Mutating a minibinder against ribosomal protein L18

The target is 50S ribosomal protein L18 from the Elliptochloris clade.

Target sequence: MRKLPPVSKPYHLYVWFSNKNVSSQIVRKADGYTIVAASTAERAVREGLEKTADVRAAGRVGEVLAQRATAAEIPAVHWIRKRGQRFHGKVKEFITSMRAAGLPLN

Starting binder: SVEAYKEEVLSMMKDAAEDLGSEELRKILRENKDDIKKLKEKFLKASKTPKEREDLDIIASFFEDYEYAEALAAQ

Computed backbone of the complex, before any changes:
Amino acid sequence: MRKLPPVSKPYHLYVWFSNKNVSSQIVRKADGYTIVAASTAERAVREGLEKTADVRAAGRVGEVLAQRATAAEIPAVHWIRKRGQRFHGKVKEFITSMRAAGLPLN
Amino acid sequence: SVEAYKEEVLSMMKDAAEDLGSEELRKILRENKDDIKKLKEKFLKASKTPKEREDLDIIASFFEDYEYAEALAAQ
Repeated sequence: MRKLPPVSKPYHLYVWFSNKNVSSQIVRKADGYTIVAASTAERAVREGLEKTADVRAAGRVGEVLAQRATAAEIPAVHWIRKRGQRFHGKVKEFITSMRAAGLPLN
Repeated sequence: SVEAYKEEVLSMMKDAAEDLGSEELRKILRENKDDIKKLKEKFLKASKTPKEREDLDIIASFFEDYEYAEALAAQ
């Protein structure tokens, strides 16, 4: 039996990796709208990178996503982990770079 | 489910301990995996370096989710 309402976390973070790119979105939970996104598929994001799918690229995308989120007045994001996604390597670099750029997890 | 949130926290801690190369954190996880409150307390006490504290801050949201789920399940 429940005594508390669910905690509201309106902004959801998704991160995924392909052989070619690092990609991310912040989605509004209420209606599924993508508010901001960042990916190495964007020329402006991949500029200056030697590779677009490595650990360094993940950090760059995390930083860019945080900047766009801040401009969109998103105060924090709830990370929705994909099945089997480990807190390690590229994912860890993405998350730590995003937080260092000013976007916390909640 | 409460168990799903518990598994999520344990997964995050396991990954952090492996990435940090910390035998102390691995031991804490092994010895306390059935008592999340104790696990949280010991993980906090053992996390001293800036790198460890960064990971603790990230994992904190998963502890929060577990604690909320546990409170909802309790009467």

All structures and binding outcomes here are computed predictions, with no affinity measurements behind them.

1. I58K with Y68W is predicted to bind far worse than the starting design, the first running best. Both sites are on the binder's helix 4: Ile58 sits against target Phe87, Ile95, Arg99 and Leu105, while Tyr68 lies along target Leu4 to Val7 and hydrogen-bonds to the Val7 backbone. The variant has no reliable pose. Lysine plausibly suffers in a greasy patch beside an arginine, though tryptophan also removes the tyrosine hydroxyl.

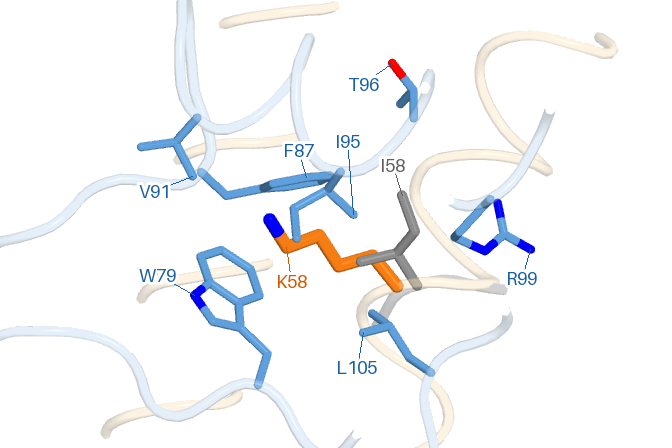
I58K laid onto the earlier pose, with the old side chain gray, the new one orange, and target residues including Phe87, Ile95 and Arg99 blue. Throughout, dashed lines are the polar contacts of just the one model drawn; a bond that most other predictions lack is treated as absent in the text.

2. The calculation strongly disfavors K51R with F62E. On helix 4, binder Lys51 only grazes target Lys92, whereas Phe62 rests against target Trp79 and Arg81. Glutamate could in principle pair with that arginine, but no dependable complex emerges. Losing the aromatic surface seems a likelier cause than the conservative swap at 51.

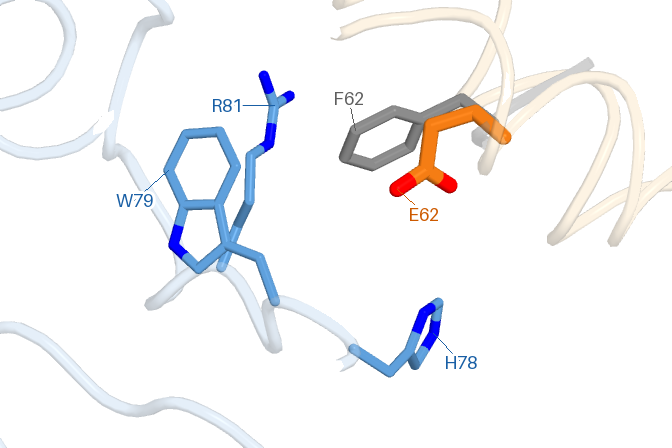
F62E beside target His78, Trp79 and Arg81.

3. D15G with E54I gives much worse predicted binding. Binder Asp15, on helix 1, forms salt bridges with target Arg81 and Arg86 and hydrogen-bonds to the Phe87 backbone. Binder Glu54, on helix 4, touches target Thr96 and pairs with Arg99. Both mutations remove an acid facing a basic surface, and glycine may also loosen the helix, so either could be responsible.

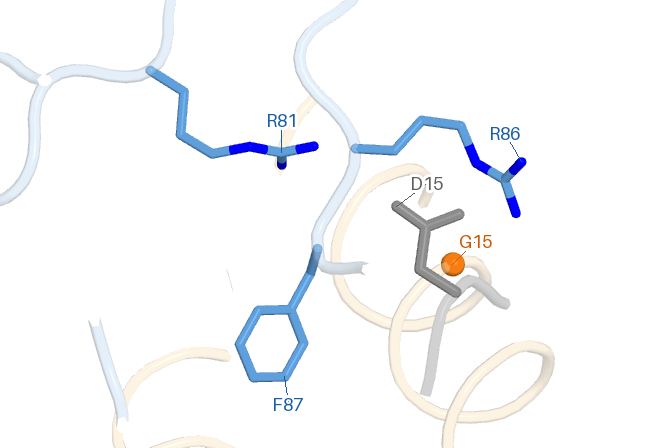
D15G laid onto the earlier pose, with target Arg81, Arg86 and Phe87.

4. S61G with L72V is heavily disfavored. Binder Ser61 touches target Asn106, and binder Leu72 has no lasting target contact, so the contacts explain little. Glycine and valine are both poorer helix formers than the residues they replace, which may weaken helix 4.

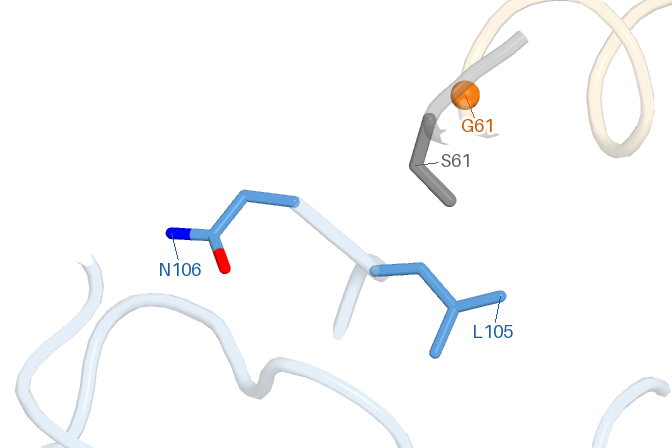
S61G near target Leu105 and Asn106.

5. With E8R and D19E, the binder is predicted to bind far worse. On its helix 1, Glu8 makes a salt bridge with target Arg81, while Asp19 hydrogen-bonds to target His88 and pairs with Lys92. The new contacts cannot be read with confidence. Since D19E keeps its charge, the likelier culprit is Arg8, a positive charge facing another.

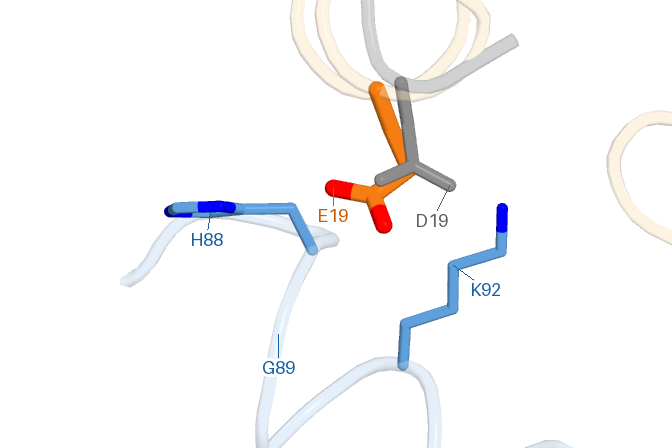
D19E with target His88, Gly89 and Lys92.

6. E8F with D19N is also strongly disfavored by the calculation. Both binder acids become neutral, so neither can keep its salt bridge to target Arg81 or Lys92. Phenylalanine can stack on arginine and asparagine can hydrogen-bond, but in combination they apparently cannot replace the charges.

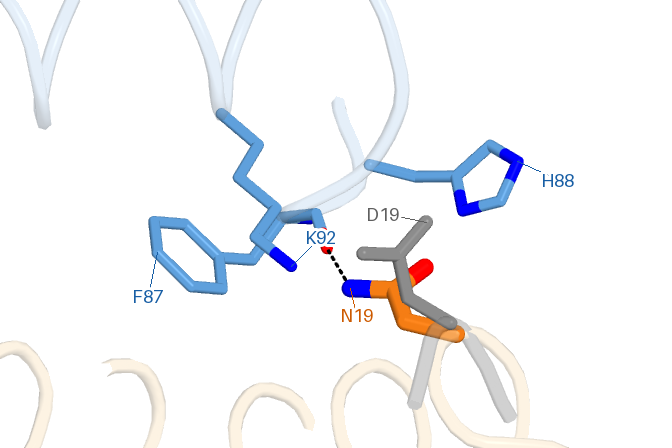
D19N with target Phe87, His88 and Lys92.

7. Predicted binding falls sharply with D15E and A73V. Binder Ala73, near the end of helix 4, makes no steady contact, which directs suspicion to position 15. Glutamate keeps the charge, but its extra methylene may spoil the simultaneous fit to target Arg81, Arg86 and the Phe87 backbone. A helix penalty from valine remains possible.

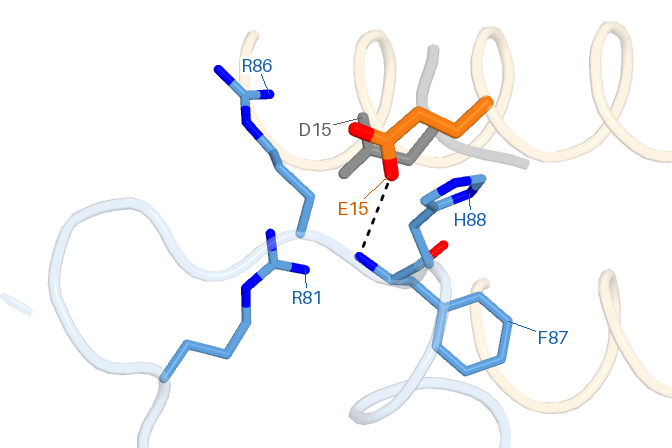
D15E among target Arg81, Arg86, Phe87 and His88.

8. D15F with A73L is predicted to bind much worse. Leucine suits a helix and position 73 lies off the interface, so the probable cost is at binder position 15. A bulky ring there offers neither a charge for the target's arginines nor a good hydrogen-bond acceptor for its backbone.

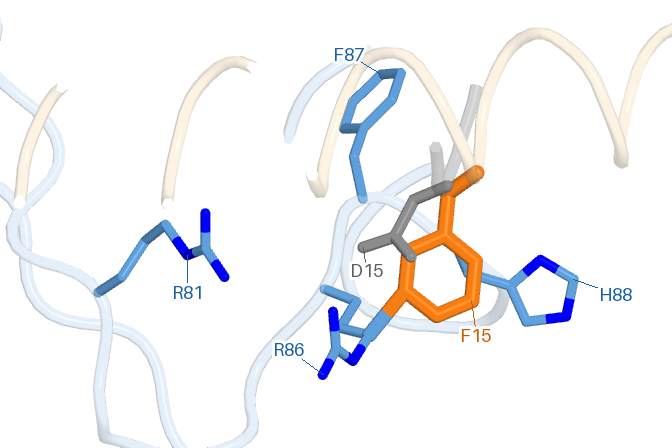
D15F among target Arg81, Arg86, Phe87 and His88.

9. The calculation disfavors I58M with S61K by a wide margin. Methionine keeps binder position 58 hydrophobic, but trades a compact, branched side chain for a flexible one against target Phe87 and Ile95. Lysine adds length and positive charge where binder Ser61 meets target Asn106. Without a trustworthy pose, either explanation is only an inference.

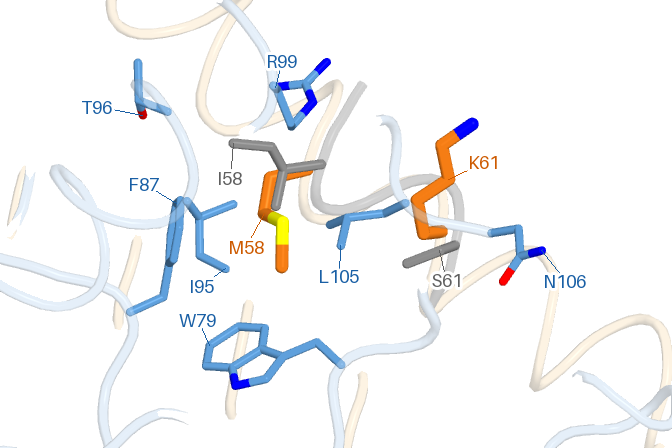
I58M and S61K with target residues including Phe87, Ile95, Leu105 and Asn106.

10. M12Q with Y68L makes predicted binding far worse. Binder Met12, on helix 1, nestles against target Trp79, Arg81 and Phe87, a largely aromatic site that probably suits a polar amide poorly. At binder position 68, leucine gives up the flat ring and hydroxyl that tyrosine presents to the target's proline-rich N-terminal stretch.

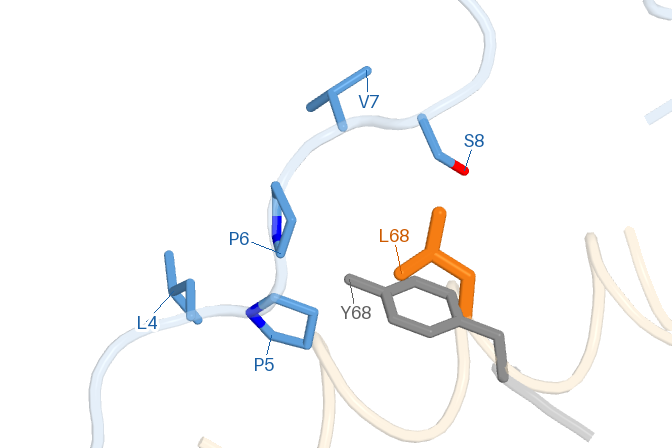
Y68L alongside target Leu4 through Ser8.

11. L20I with L29F is strongly disfavored. Neither binder Leu20, on helix 1, nor Leu29, on helix 2, holds a steady target contact, so the interface offers no explanation. The altered shapes may disturb how the binder's own helices fit together.

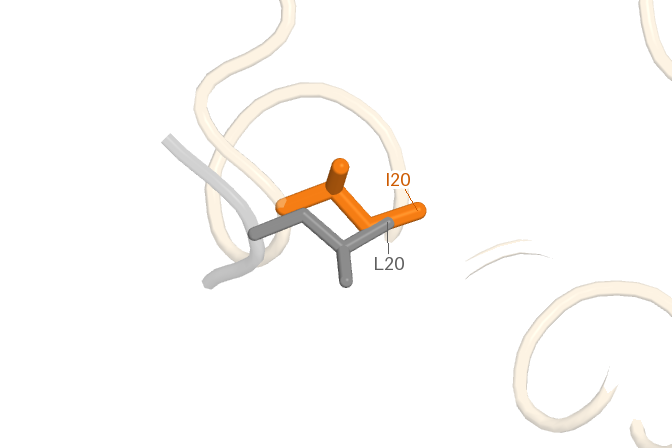
L20I, with no target residue close enough to draw.

12. S11Q with I58L is predicted to bind far worse, leaving the starting design as the running best. Binder Ser11, on helix 1, hydrogen-bonds to target Arg81, and glutamine may overshoot that partner. Leucine at 58 keeps the size but moves the branch that faces target Phe87 and Ile95. Shape could matter at either site.

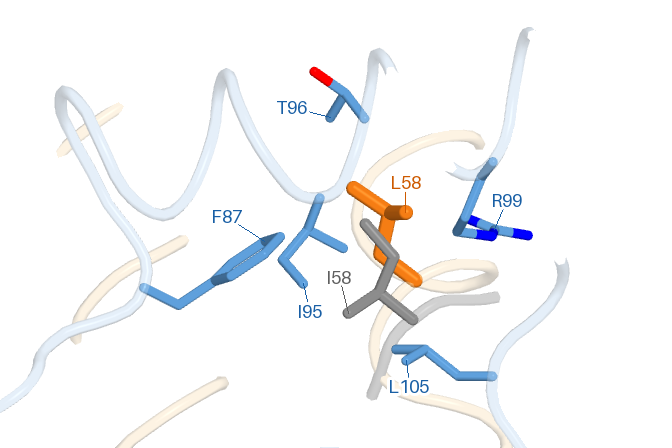
I58L with target Phe87, Ile95, Thr96, Arg99 and Leu105.

13. D55M with L72H is predicted to bind better, and both mutations enter the running best. On helix 4, binder Asp55 touches target Phe87 and pairs with Lys92; Met55 keeps the ring contact and gives up the salt bridge. Binder His72 only brushes target Leu4. Elsewhere, binder Glu64 gains a salt bridge to target Lys9, while binder Ile58 and Tyr68 lose contact with target Ile95 and Leu4, respectively. Methionine is plausibly a better neighbor for the ring than a partly buried carboxylate, but the trial isolates neither mutation.

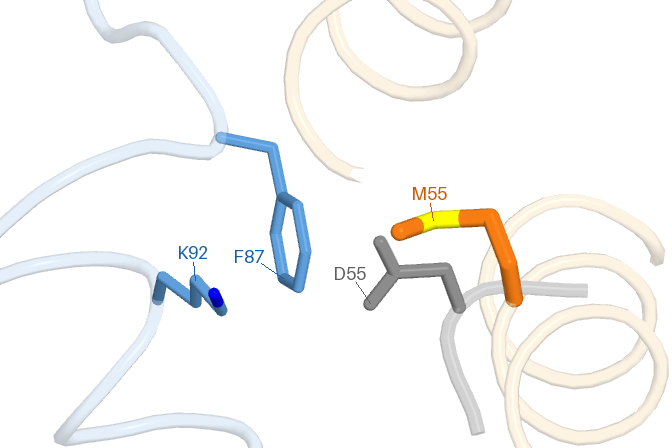
D55M beside target Phe87 and Lys92.

14. The calculation favors A16V with D19E, and both are carried forward. In the running best, binder Asp19 touches and pairs with target Lys92. Glu19 keeps this and also lies against target His88 and hydrogen-bonds to it, probably thanks to its longer reach. Nearby on helix 1, Val16 just reaches target Phe87, where alanine has no steady contact, while binder Ile58 loses target Leu105. The credit cannot be divided, but the result supports suspecting E8R in trial 5, although the background differs.

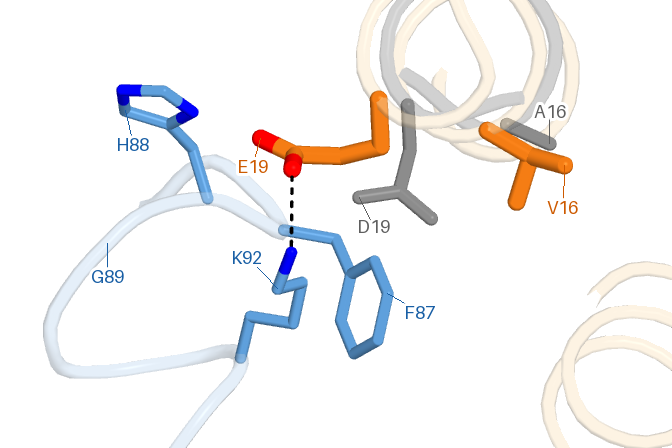
D19E and A16V with target Phe87, His88, Gly89 and Lys92.

15. A17L with S61V is predicted to bind worse than the running best and is dropped. Binder position 17, on helix 1, stays off the interface. Val61 keeps serine's contact with target Asn106 and adds Leu105, but binder Asp65 loses a hydrogen bond to target His78. The added packing may not repay that loss, or Leu17 may act through the fold.

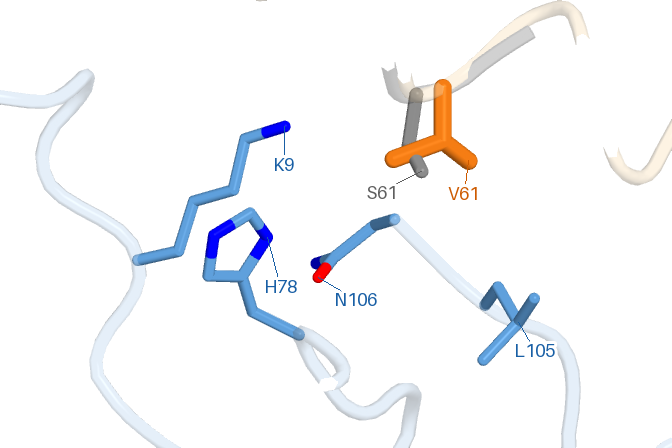
S61V with target Lys9, His78, Leu105 and Asn106.

16. E54W with D65K is heavily disfavored. On helix 4, binder Glu54 pairs with target Arg99, and binder Asp65 engages target Lys9 and His78. The variant cannot be placed reliably, but removing one acid and reversing the other's charge probably undermines the match to this basic surface.

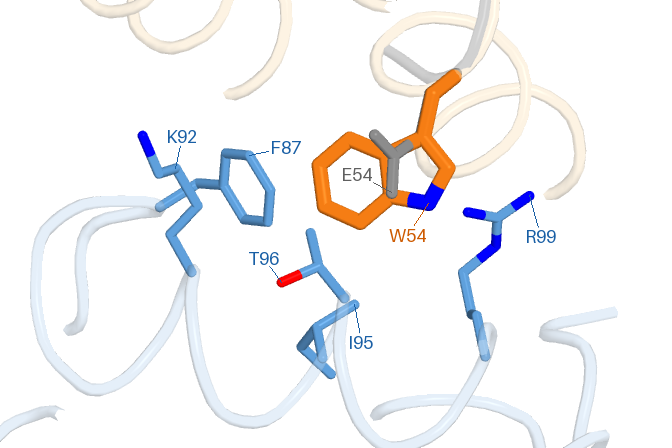
E54W laid onto the earlier pose, with target residues including Lys92, Thr96 and Arg99.

17. I58Q with F62W yields far worse predicted binding. Binder Ile58 contacts target Phe87, Ile95 and Arg99 in the running best, and glutamine would bring a polar group into that mostly nonpolar site. Tryptophan keeps binder position 62 aromatic but may be too large against target Trp79 and Arg81. Neither mutation is kept.

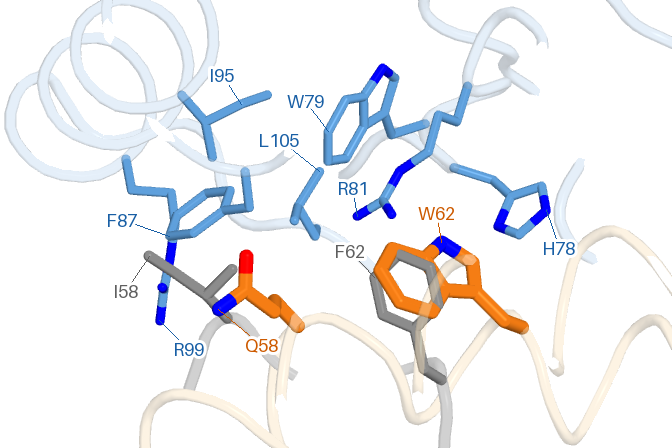
F62W and I58Q with target residues including Trp79, Arg81, Phe87 and Ile95.

The best design overall comes from trial 14. It carries A16V, D19E, D55M and L72H and is predicted to bind better than the start.

Final binder: SVEAYKEEVLSMMKDVAEELGSEELRKILRENKDDIKKLKEKFLKASKTPKEREMLDIIASFFEDYEYAEAHAAQ

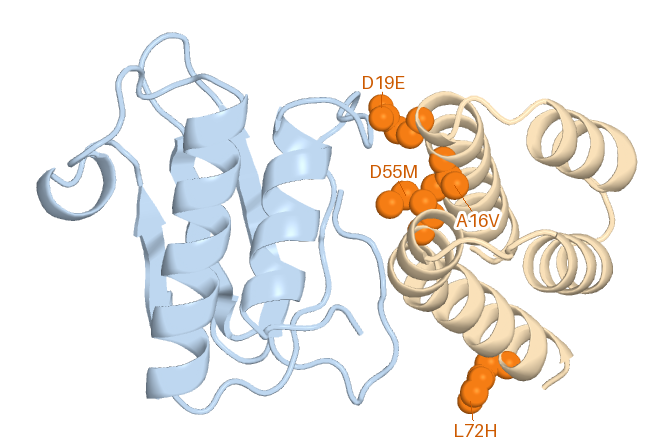
The final complex, with the target pale blue, the binder pale orange and the side chains that differ from the start as orange spheres.

The predictions favor a binder with a hydrophobic center ringed by acids, presented on helices 1 and 4. In the center, binder Met12, Met55, Ile58 and Phe62 cover the patch around target Trp79, Phe87 and Ile95, with Tyr68 farther out on target Pro6. Around it, binder Glu8, Asp15 and Glu18 meet the target's Arg81 and Arg86 cluster, Glu19 reaches target His88 and Lys92, Glu54 and Asp57 pair with target Arg99, and Glu64 and Asp65 with target Lys9. Small serines at binder positions 11 and 61 complete the face.

Because every mutation comes paired with another, single-position preferences remain inferences. The predictions argue against polar residues at 12, 58 and 62, against neutralizing or reversing the rim acids, and against glycine in the contact helices. Position 55, beside target Phe87, is where an acid can give way to a hydrophobic side chain. Even conservative swaps need care: the favored design takes glutamate at 19, yet keeps aspartate at 15 and isoleucine at 58.